The target is CheW from Thermoanaerobacteraceae, a chemotaxis protein that couples receptors to the kinase CheA. The site is a largely hydrophobic patch of strands bordered by loops, which a 67-residue minibinder meets with two helices.

Target sequence: MSLYVIARIQDEEYALDIEKVQTIEKMMPITRVPQTESHVKGVINLRGEIIPIISLRKKLGLEEKEYDEDTRIVVLKAYDMLVGVIVDNANEVVDIPEENIDKLTFSDASDDFSKYVSKVGKIKDKVLLILDLKKLLDVRM

Starting binder: SERRLRELFRRLEVVFRVFLRHRDKLYRQYFLGENGGGRVDEDDLRAFLRAQERLDQVARRFFAALQ

Backbone model:
């Protein structure tokens, strides 16, 4: 059994390995950091944990939308720290069996939607784009 | 490298906690009636501004490393 959290941006659904998700929070005030790239939203203190926050919409090259009651911060485990990612919705969990997961072996999607995706999963009549956290949260030095 | 990212993150944690402490102190002075309300101690304001500048510097380096 391989559980995934479904994160929505506009009409697109992305799957996040539940083992990489620490928690999912409603929006809360974020301390802004000036002079950063547009996808950087700032930093929060979540019950004693310091968590940098980024926008998935901006990472995908989309305009921000006004936050609403469905907007969520998905707190992800990456690089021995926590990183929060703002998404339009994250209220669904699905099981994608390992045999239904395939690697994305082409740059057959040269569009922005596949930029942070290395795997696809299929369940019944649905194909889900599985986010690659190392692509999404790339370490530059 | 991941090691440098983690080092920058730990610096970010420190400066952010310091920043929050100074912000909360000013908030109490201005909004909760300390110092008679509507006023802040000038030395505490200067300390807050220094903490904010330090936070901005460290956070920019951190987020530059996490693309």
């Amino acid at each position: 059994m391989s559980l995934y959290v479904i994160a929505r941006i506009q009409d697109e659904e992305y799957a996040l390995d539940i083992e990489k998700v620490q928690t999912i929070e409603k929006m809360m005030p974020i301390t802004r950091v000036p002079q950063t790239e547009s996808h950087v939203k700032g930093v929060i203190n979540l019950r004693g944990e310091i968590i940098p926050i980024i926008s998935l919409r901006k990472k995908l090259g989309l305009e921000e939308k006004e936050y609403d009651e469905d907007t969520r911060i998905v707190v992800l485990k990456a690089y021995d720290m926590l990183v929060g990612v703002i998404v339009d919705n994250a209220n669904e969990v699905v099981d994608i069996p390992e045999e239904n997961i395939d690697k994305l072996t082409f740059s057959d999607a040269s569009d922005d939607f596949s930029k942070y995706v290395s795997k696809v999963g299929k369940i019944k009549d649905k194909v889900l784009l599985i986010l690659d956290l190392k692509k999404l949260l790339d370490v530059r030095m | 490298s991941e090691r440098r990212l983690r080092e920058l993150f730990r610096r970010l944690e420190v400066v952010f906690r310091v920043f929050l402490r100074h912000r909360d102190k000013l908030y109490r002075q201005y909004f909760l009636g300390e110092n008679g309300g509507g006023r802040v101690d000038e030395d505490d304001l200067r300390a807050f501004l220094r903490a904010q500048e330090r936070l901005d510097q460290v956070a920019r380096r951190f987020f530059a490393a996490l693309q």

All structures and outcomes here are computed, not measured, and real binding may differ. Each candidate is made from the running best, initially the starting binder, and compared with it.

## Candidate 1

What follows from L5E and R17K in the binder's first helix? Leu5 rests against the target's Tyr79, Met81 and Val139, while Arg17 touches target Ile50 and hydrogen-bonds to the Gly48 backbone.

Prediction: A large loss, with no reliable binding arrangement. A charge among hydrophobic neighbours is probably costly, and the shorter lysine may miss the hydrogen bond, but these effects cannot be separated.

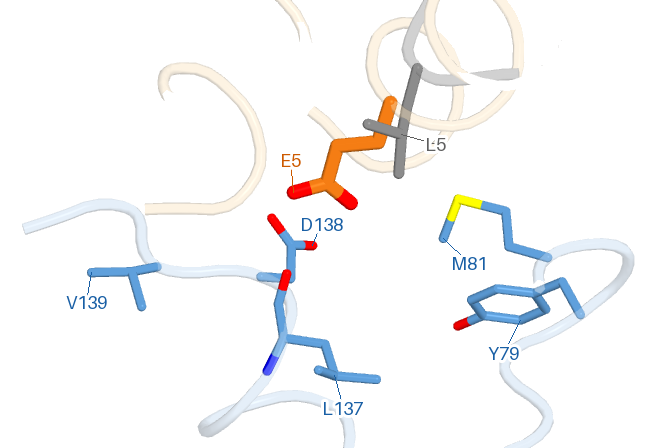
L5E, with the old side chain in gray, the new in orange, and target residues including Tyr79, Met81 and Val139 in blue. These views use one predicted model apiece and draw its polar contacts as dashes; the discussion ignores those that don't recur across predictions.

## Candidate 2

How does the binder fare with R4K and L55D? Arg4, in the first helix, has no lasting target contact, and Leu55, in the second, only grazes target Thr31.

Prediction: The loss is large, and the binder's placement becomes uncertain. The old contacts explain little, though aspartate's poor fit to helices may contribute.

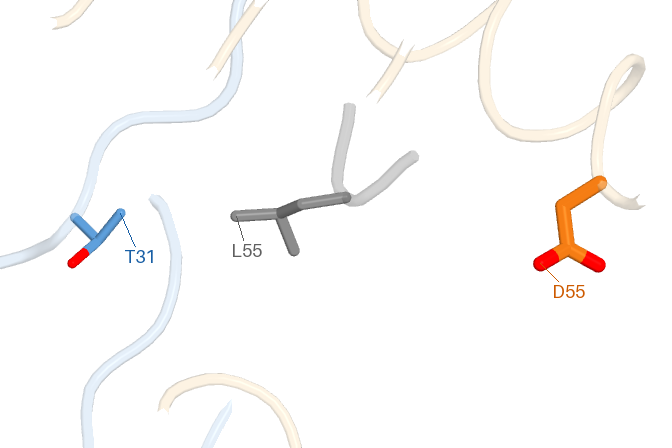
L55D, overlaid on the earlier design's pose beside target Thr31.

## Candidate 3

What if E13Q is paired with A59L? Glu13, in the first helix, lies against target Ile50, and Ala59, in the second, against target Val33.

Prediction: The pair brings a large loss and leaves no dependable model of the complex. Leucine may crowd a space sized for alanine, or the charge of Glu13 may matter.

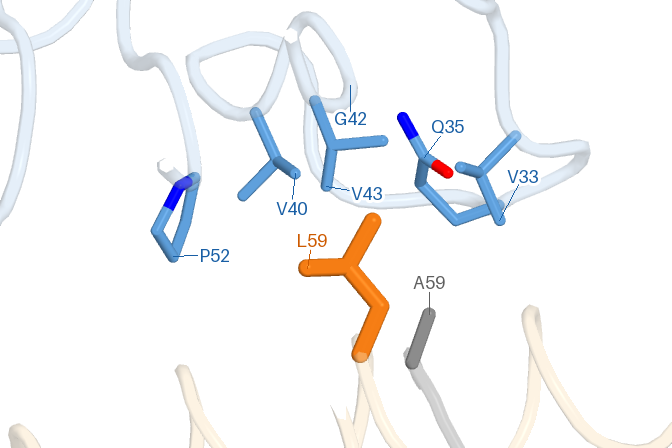
A59L among target residues including Val33, Val40 and Val43.

## Candidate 4

What does F63V do? Phe63 reaches from the second helix to the target's Val40, Val43 and Pro52.

Prediction: It causes a large loss, and the new contacts cannot be trusted. Valine is hydrophobic too, but probably too short to cover the surface beneath the ring.

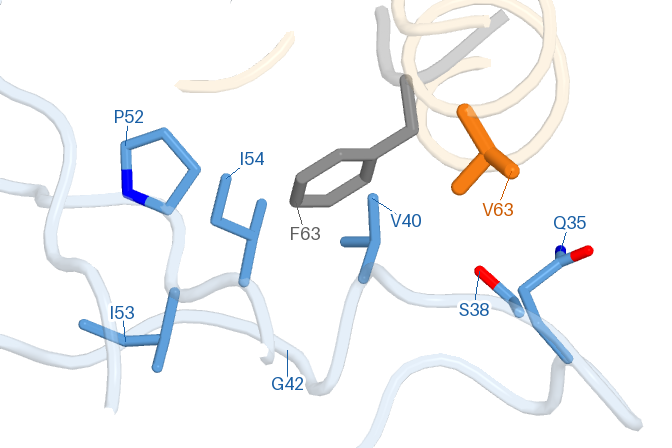
F63V with target residues including Val40, Gly42 and Pro52.

## Candidate 5

How does E13Y compare, placing an aromatic ring where the binder's Glu13 meets target Ile50?

Prediction: A large loss results, with no well-defined docking. Contact with isoleucine does not explain a need for glutamate. Both replacements tried here remove its charge, which might help stabilize this arginine-rich helix.

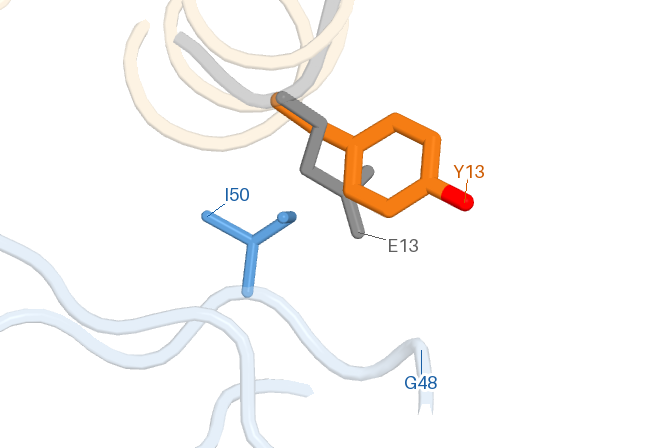
E13Y beside target Gly48 and Ile50.

## Candidate 6

What comes of R23L, where Arg23 of the first helix just brushes target Thr31?

Prediction: The binder suffers a large loss and can no longer be placed with confidence. So faint a contact does not account for the result.

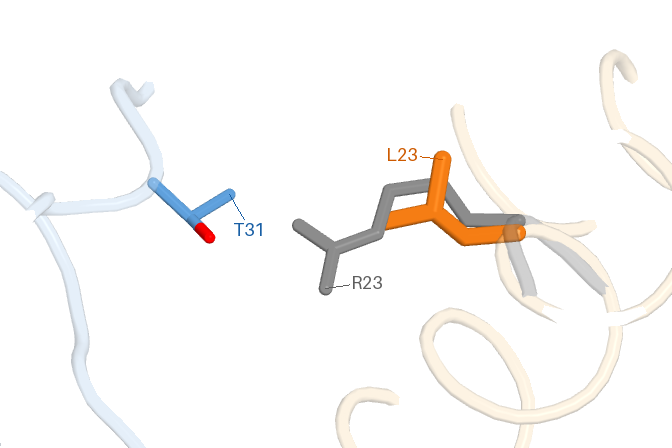
R23L, superimposed on the earlier design's pose near target Thr31.

## Candidate 7

What happens with F9W and R60N? Phe9, in the first helix, sits on the target's Ile50, Pro52 and Met81, and Arg60, in the second, leans on target Gln35.

Prediction: Together they give a large loss, without a credible bound position. Tryptophan may be too bulky, while asparagine has less reach than arginine and suits helices less well. Either could be responsible.

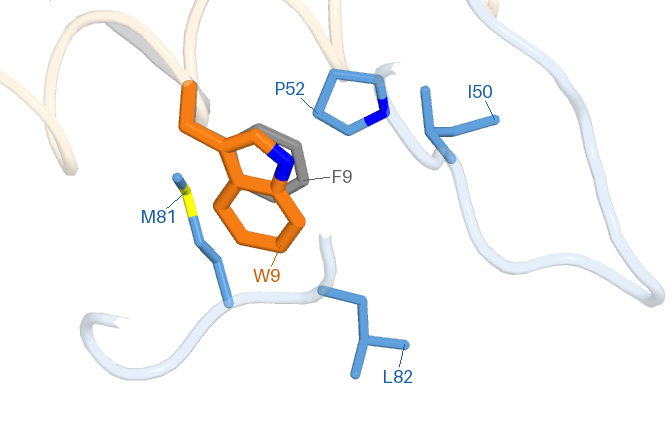
F9W with target Ile50, Pro52, Met81 and Leu82.

## Candidate 8

What is the effect of L12Y, given that Leu12 in the first helix contacts target Val43?

Prediction: The effect is a large loss, leaving the interface unresolved. A longer side chain with a polar tip plausibly fits poorly against this hydrophobic spot.

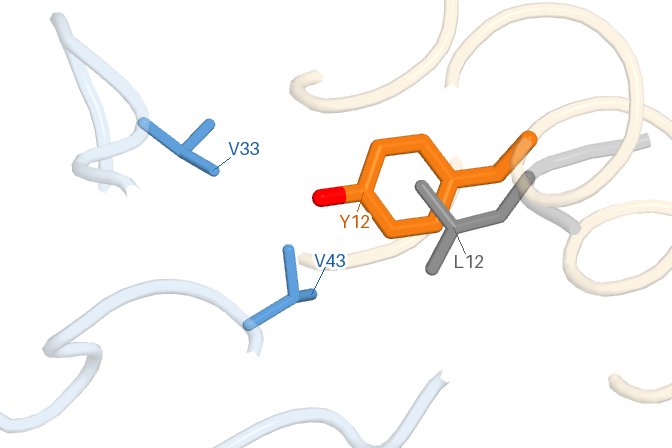
L12Y near target Val33 and Val43.

## Candidate 9

Where do F9N and A65L lead? The binder's Phe9 covers target Ile50, Pro52 and Met81, while Ala65, ending the second helix, shares a backbone hydrogen bond with target Arg140.

Prediction: To a large loss. Leu65 keeps the bond and also rests against Arg140, but Asn9 retains only Met81. Binder Phe63 loses target Val43, and binder Leu66 loses target Met81. Removing the ring seems the likelier cause, though neither edit is tested alone.

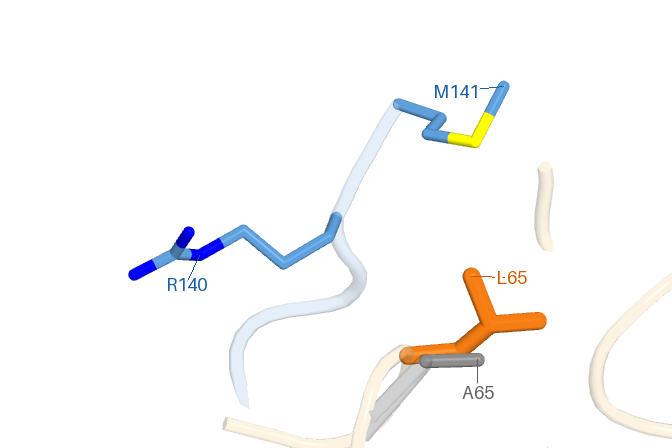
A65L beside target Arg140 and Met141.

## Candidate 10

How does D56Y fare? Asp56, in the second helix, touches Pro34 in a target loop.

Prediction: A gain, so D56Y is carried forward in the new running best. Tyr56 contacts both Val33 and Pro34 of the target, and binder Arg60 adds a hydrogen bond to the Pro34 backbone. A ring probably suits these nonpolar residues better than a short, charged side chain does.

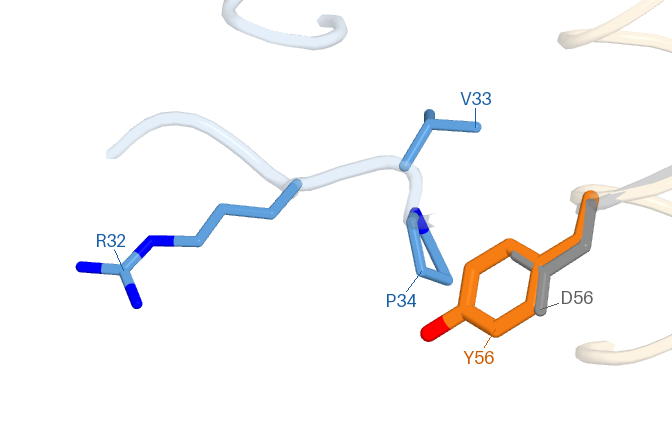
D56Y with target Arg32, Val33 and Pro34.

## Candidate 11

What does F9Y change? In the running best, Phe9 lies against target Pro52 and Met81.

Prediction: Essentially a tie, and the edit is not kept. Tyr9 holds both contacts and hydrogen-bonds to the target's Ile50 backbone, while binder Arg4 picks up target Met141. The retained ring probably preserves the packing, and the new bond may only repay the cost of taking the hydroxyl out of water.

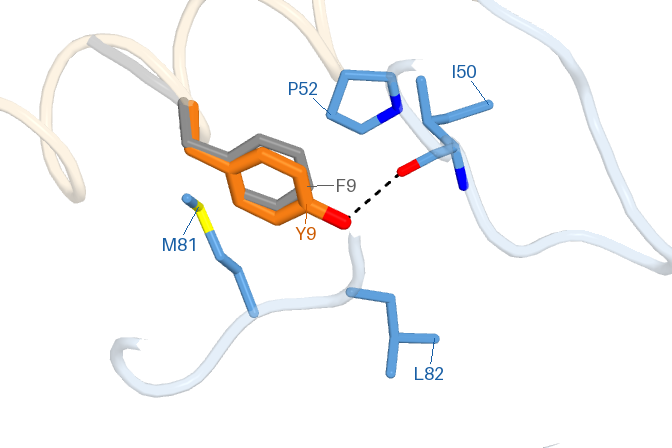
F9Y among target Ile50, Pro52, Met81 and Leu82.

## Candidate 12

What about F63K, with the binder's Phe63 now covering target Val40, Gly42, Val43 and Pro52?

Prediction: A large loss follows, and no trustworthy complex emerges. Lysine has length but brings a charge and no flat face. Taken with F63V, this suggests that the patch needs both bulk and hydrophobicity.

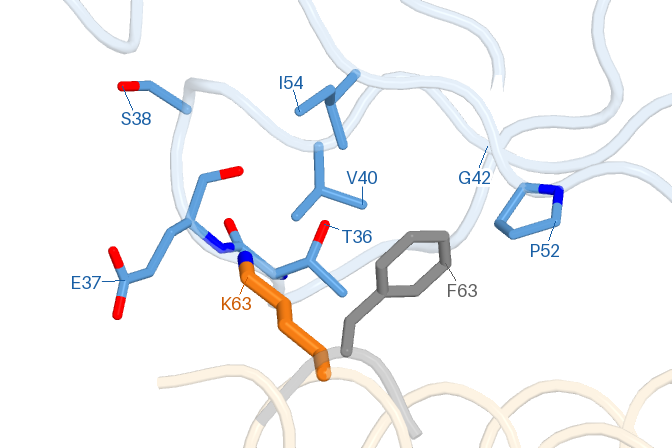
F63K, overlaid on the earlier design's pose with target residues including Val40, Gly42 and Pro52.

## Candidate 13

How does L66F affect the binder's tail, where Leu66 nestles against target Met81, Val83 and Leu137?

Prediction: The edit produces a large loss. Phe66 keeps those partners and adds target Tyr79, but binder Glu2 loses its salt bridge to target Lys134. The ring may nudge the binder's ends out of place, though the contacts do not clearly explain so large an effect.

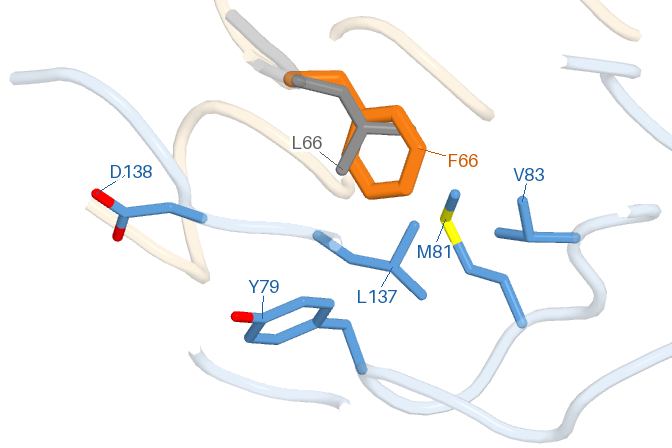
L66F with target residues including Tyr79, Met81, Val83 and Leu137.

## Candidate 14

What do L55F and A65E do in the second helix? Leu55 scarcely reaches target Thr31, and Ala65 bonds backbone to backbone with target Arg140.

Prediction: They yield a gain, and both join D56Y in the running best. Phe55 spreads over the target's Thr31, Val33 and Val43. Glu65 keeps the backbone bond, and binder Ser1 also forms one with Arg140. The gain comes although binder Glu2 loses its salt bridge to target Lys134 and binder Leu66 leaves target Met81. Fuller packing by Phe55 is a plausible reason, but the credit cannot be divided between the edits.

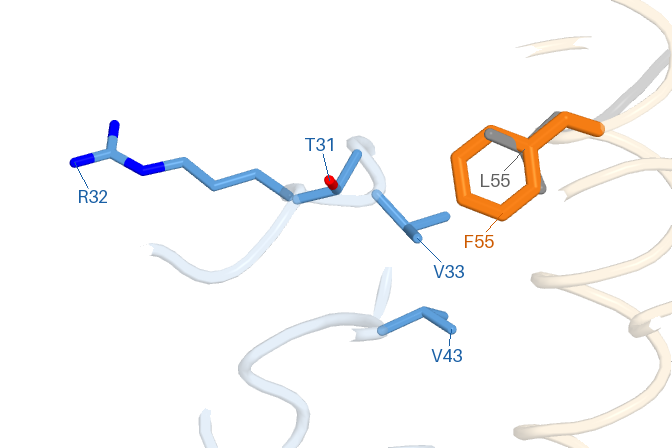
L55F with target Thr31, Arg32, Val33 and Val43.

## Candidate 15

What results from F16L with Q67Y? Phe16, in the first helix, spans target Thr31, Val43, Ile44, Asn45 and Ile50. The binder's terminal Gln67 touches target Arg140, and its backbone hydrogen-bonds to target Lys59 and Asp138.

Prediction: A large loss. Leu16 reaches only Val43 and Ile50, and binder Phe19 and Leu20 lose target Thr31 and Asn45, respectively. Tyr67 keeps the backbone bonds but leans on Asp138 instead of Arg140. Thinner packing around position 16 is the likelier cause, though Q67Y may contribute.

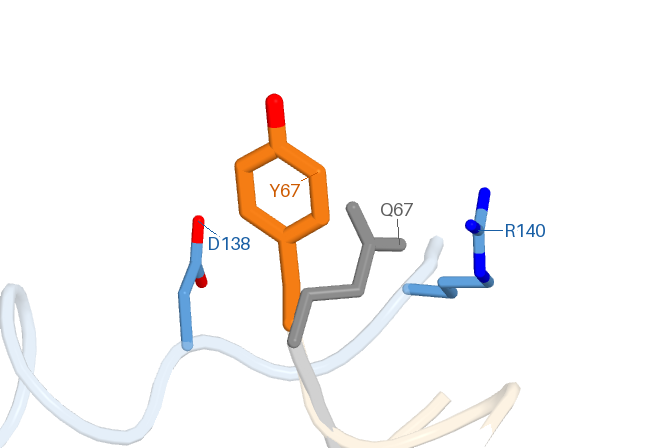
Q67Y beside target Asp138 and Arg140.

## Candidate 16

How do F55I and F62S compare with the running best? From the second helix, Phe55 meets target Thr31, Val33 and Val43, and Phe62 meets target Pro52 and Met81.

Prediction: The loss is large, with no convincing placement of the binder. Both edits remove a ring from a mostly nonpolar surface, probably leaving it poorly covered, and their separate shares are unknown.

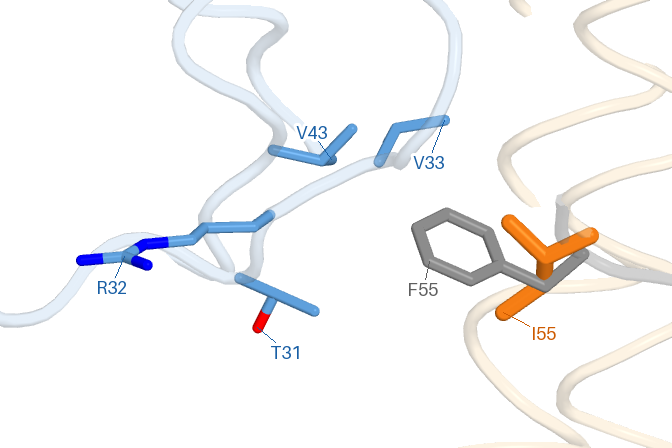
F55I, superimposed on the earlier design's pose with target Thr31, Arg32, Val33 and Val43.

## What the target wants

The overall best is candidate 14, which carries L55F, D56Y and A65E. It shows a large predicted gain over the start and a confidently modelled interface.

Final binder: SERRLRELFRRLEVVFRVFLRHRDKLYRQYFLGENGGGRVDEDDLRAFLRAQERFYQVARRFFAELQ

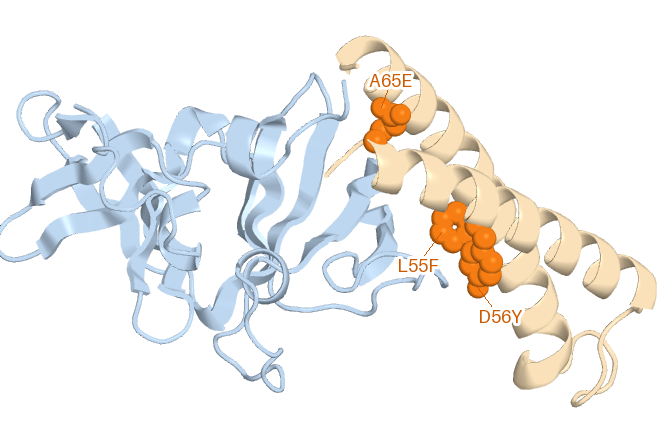
The whole final complex, with the target in pale blue, the binder in pale orange, and side chains that differ from the start as orange spheres.

The predictions favor a broad hydrophobic face over the target's Val43, Ile50, Pro52 and Met81. In the binder, phenylalanines at 9, 16, 62 and 63 and leucines at 5 and 12 supply it. The evidence is most direct for Phe63 and Leu12, each edited alone, and position 9 also accepts tyrosine.

Along the target loop from Thr31 to Pro34, they favor aromatic side chains: tyrosine at binder position 56 and, less certainly, phenylalanine at 55, with a small alanine nearby at 59. At the binder's tail, leucine is preferred to phenylalanine at 66, while positions 65 and 67 make backbone hydrogen bonds that can survive a change of side chain.

The predictions argue against shrinking the interface rings, putting charges on the hydrophobic patch, or swapping Leu12 or Leu66 for bulkier aromatics. They also favor keeping the binder's Glu13 and Arg23, whose modest contacts understate the predicted cost of the replacements tried.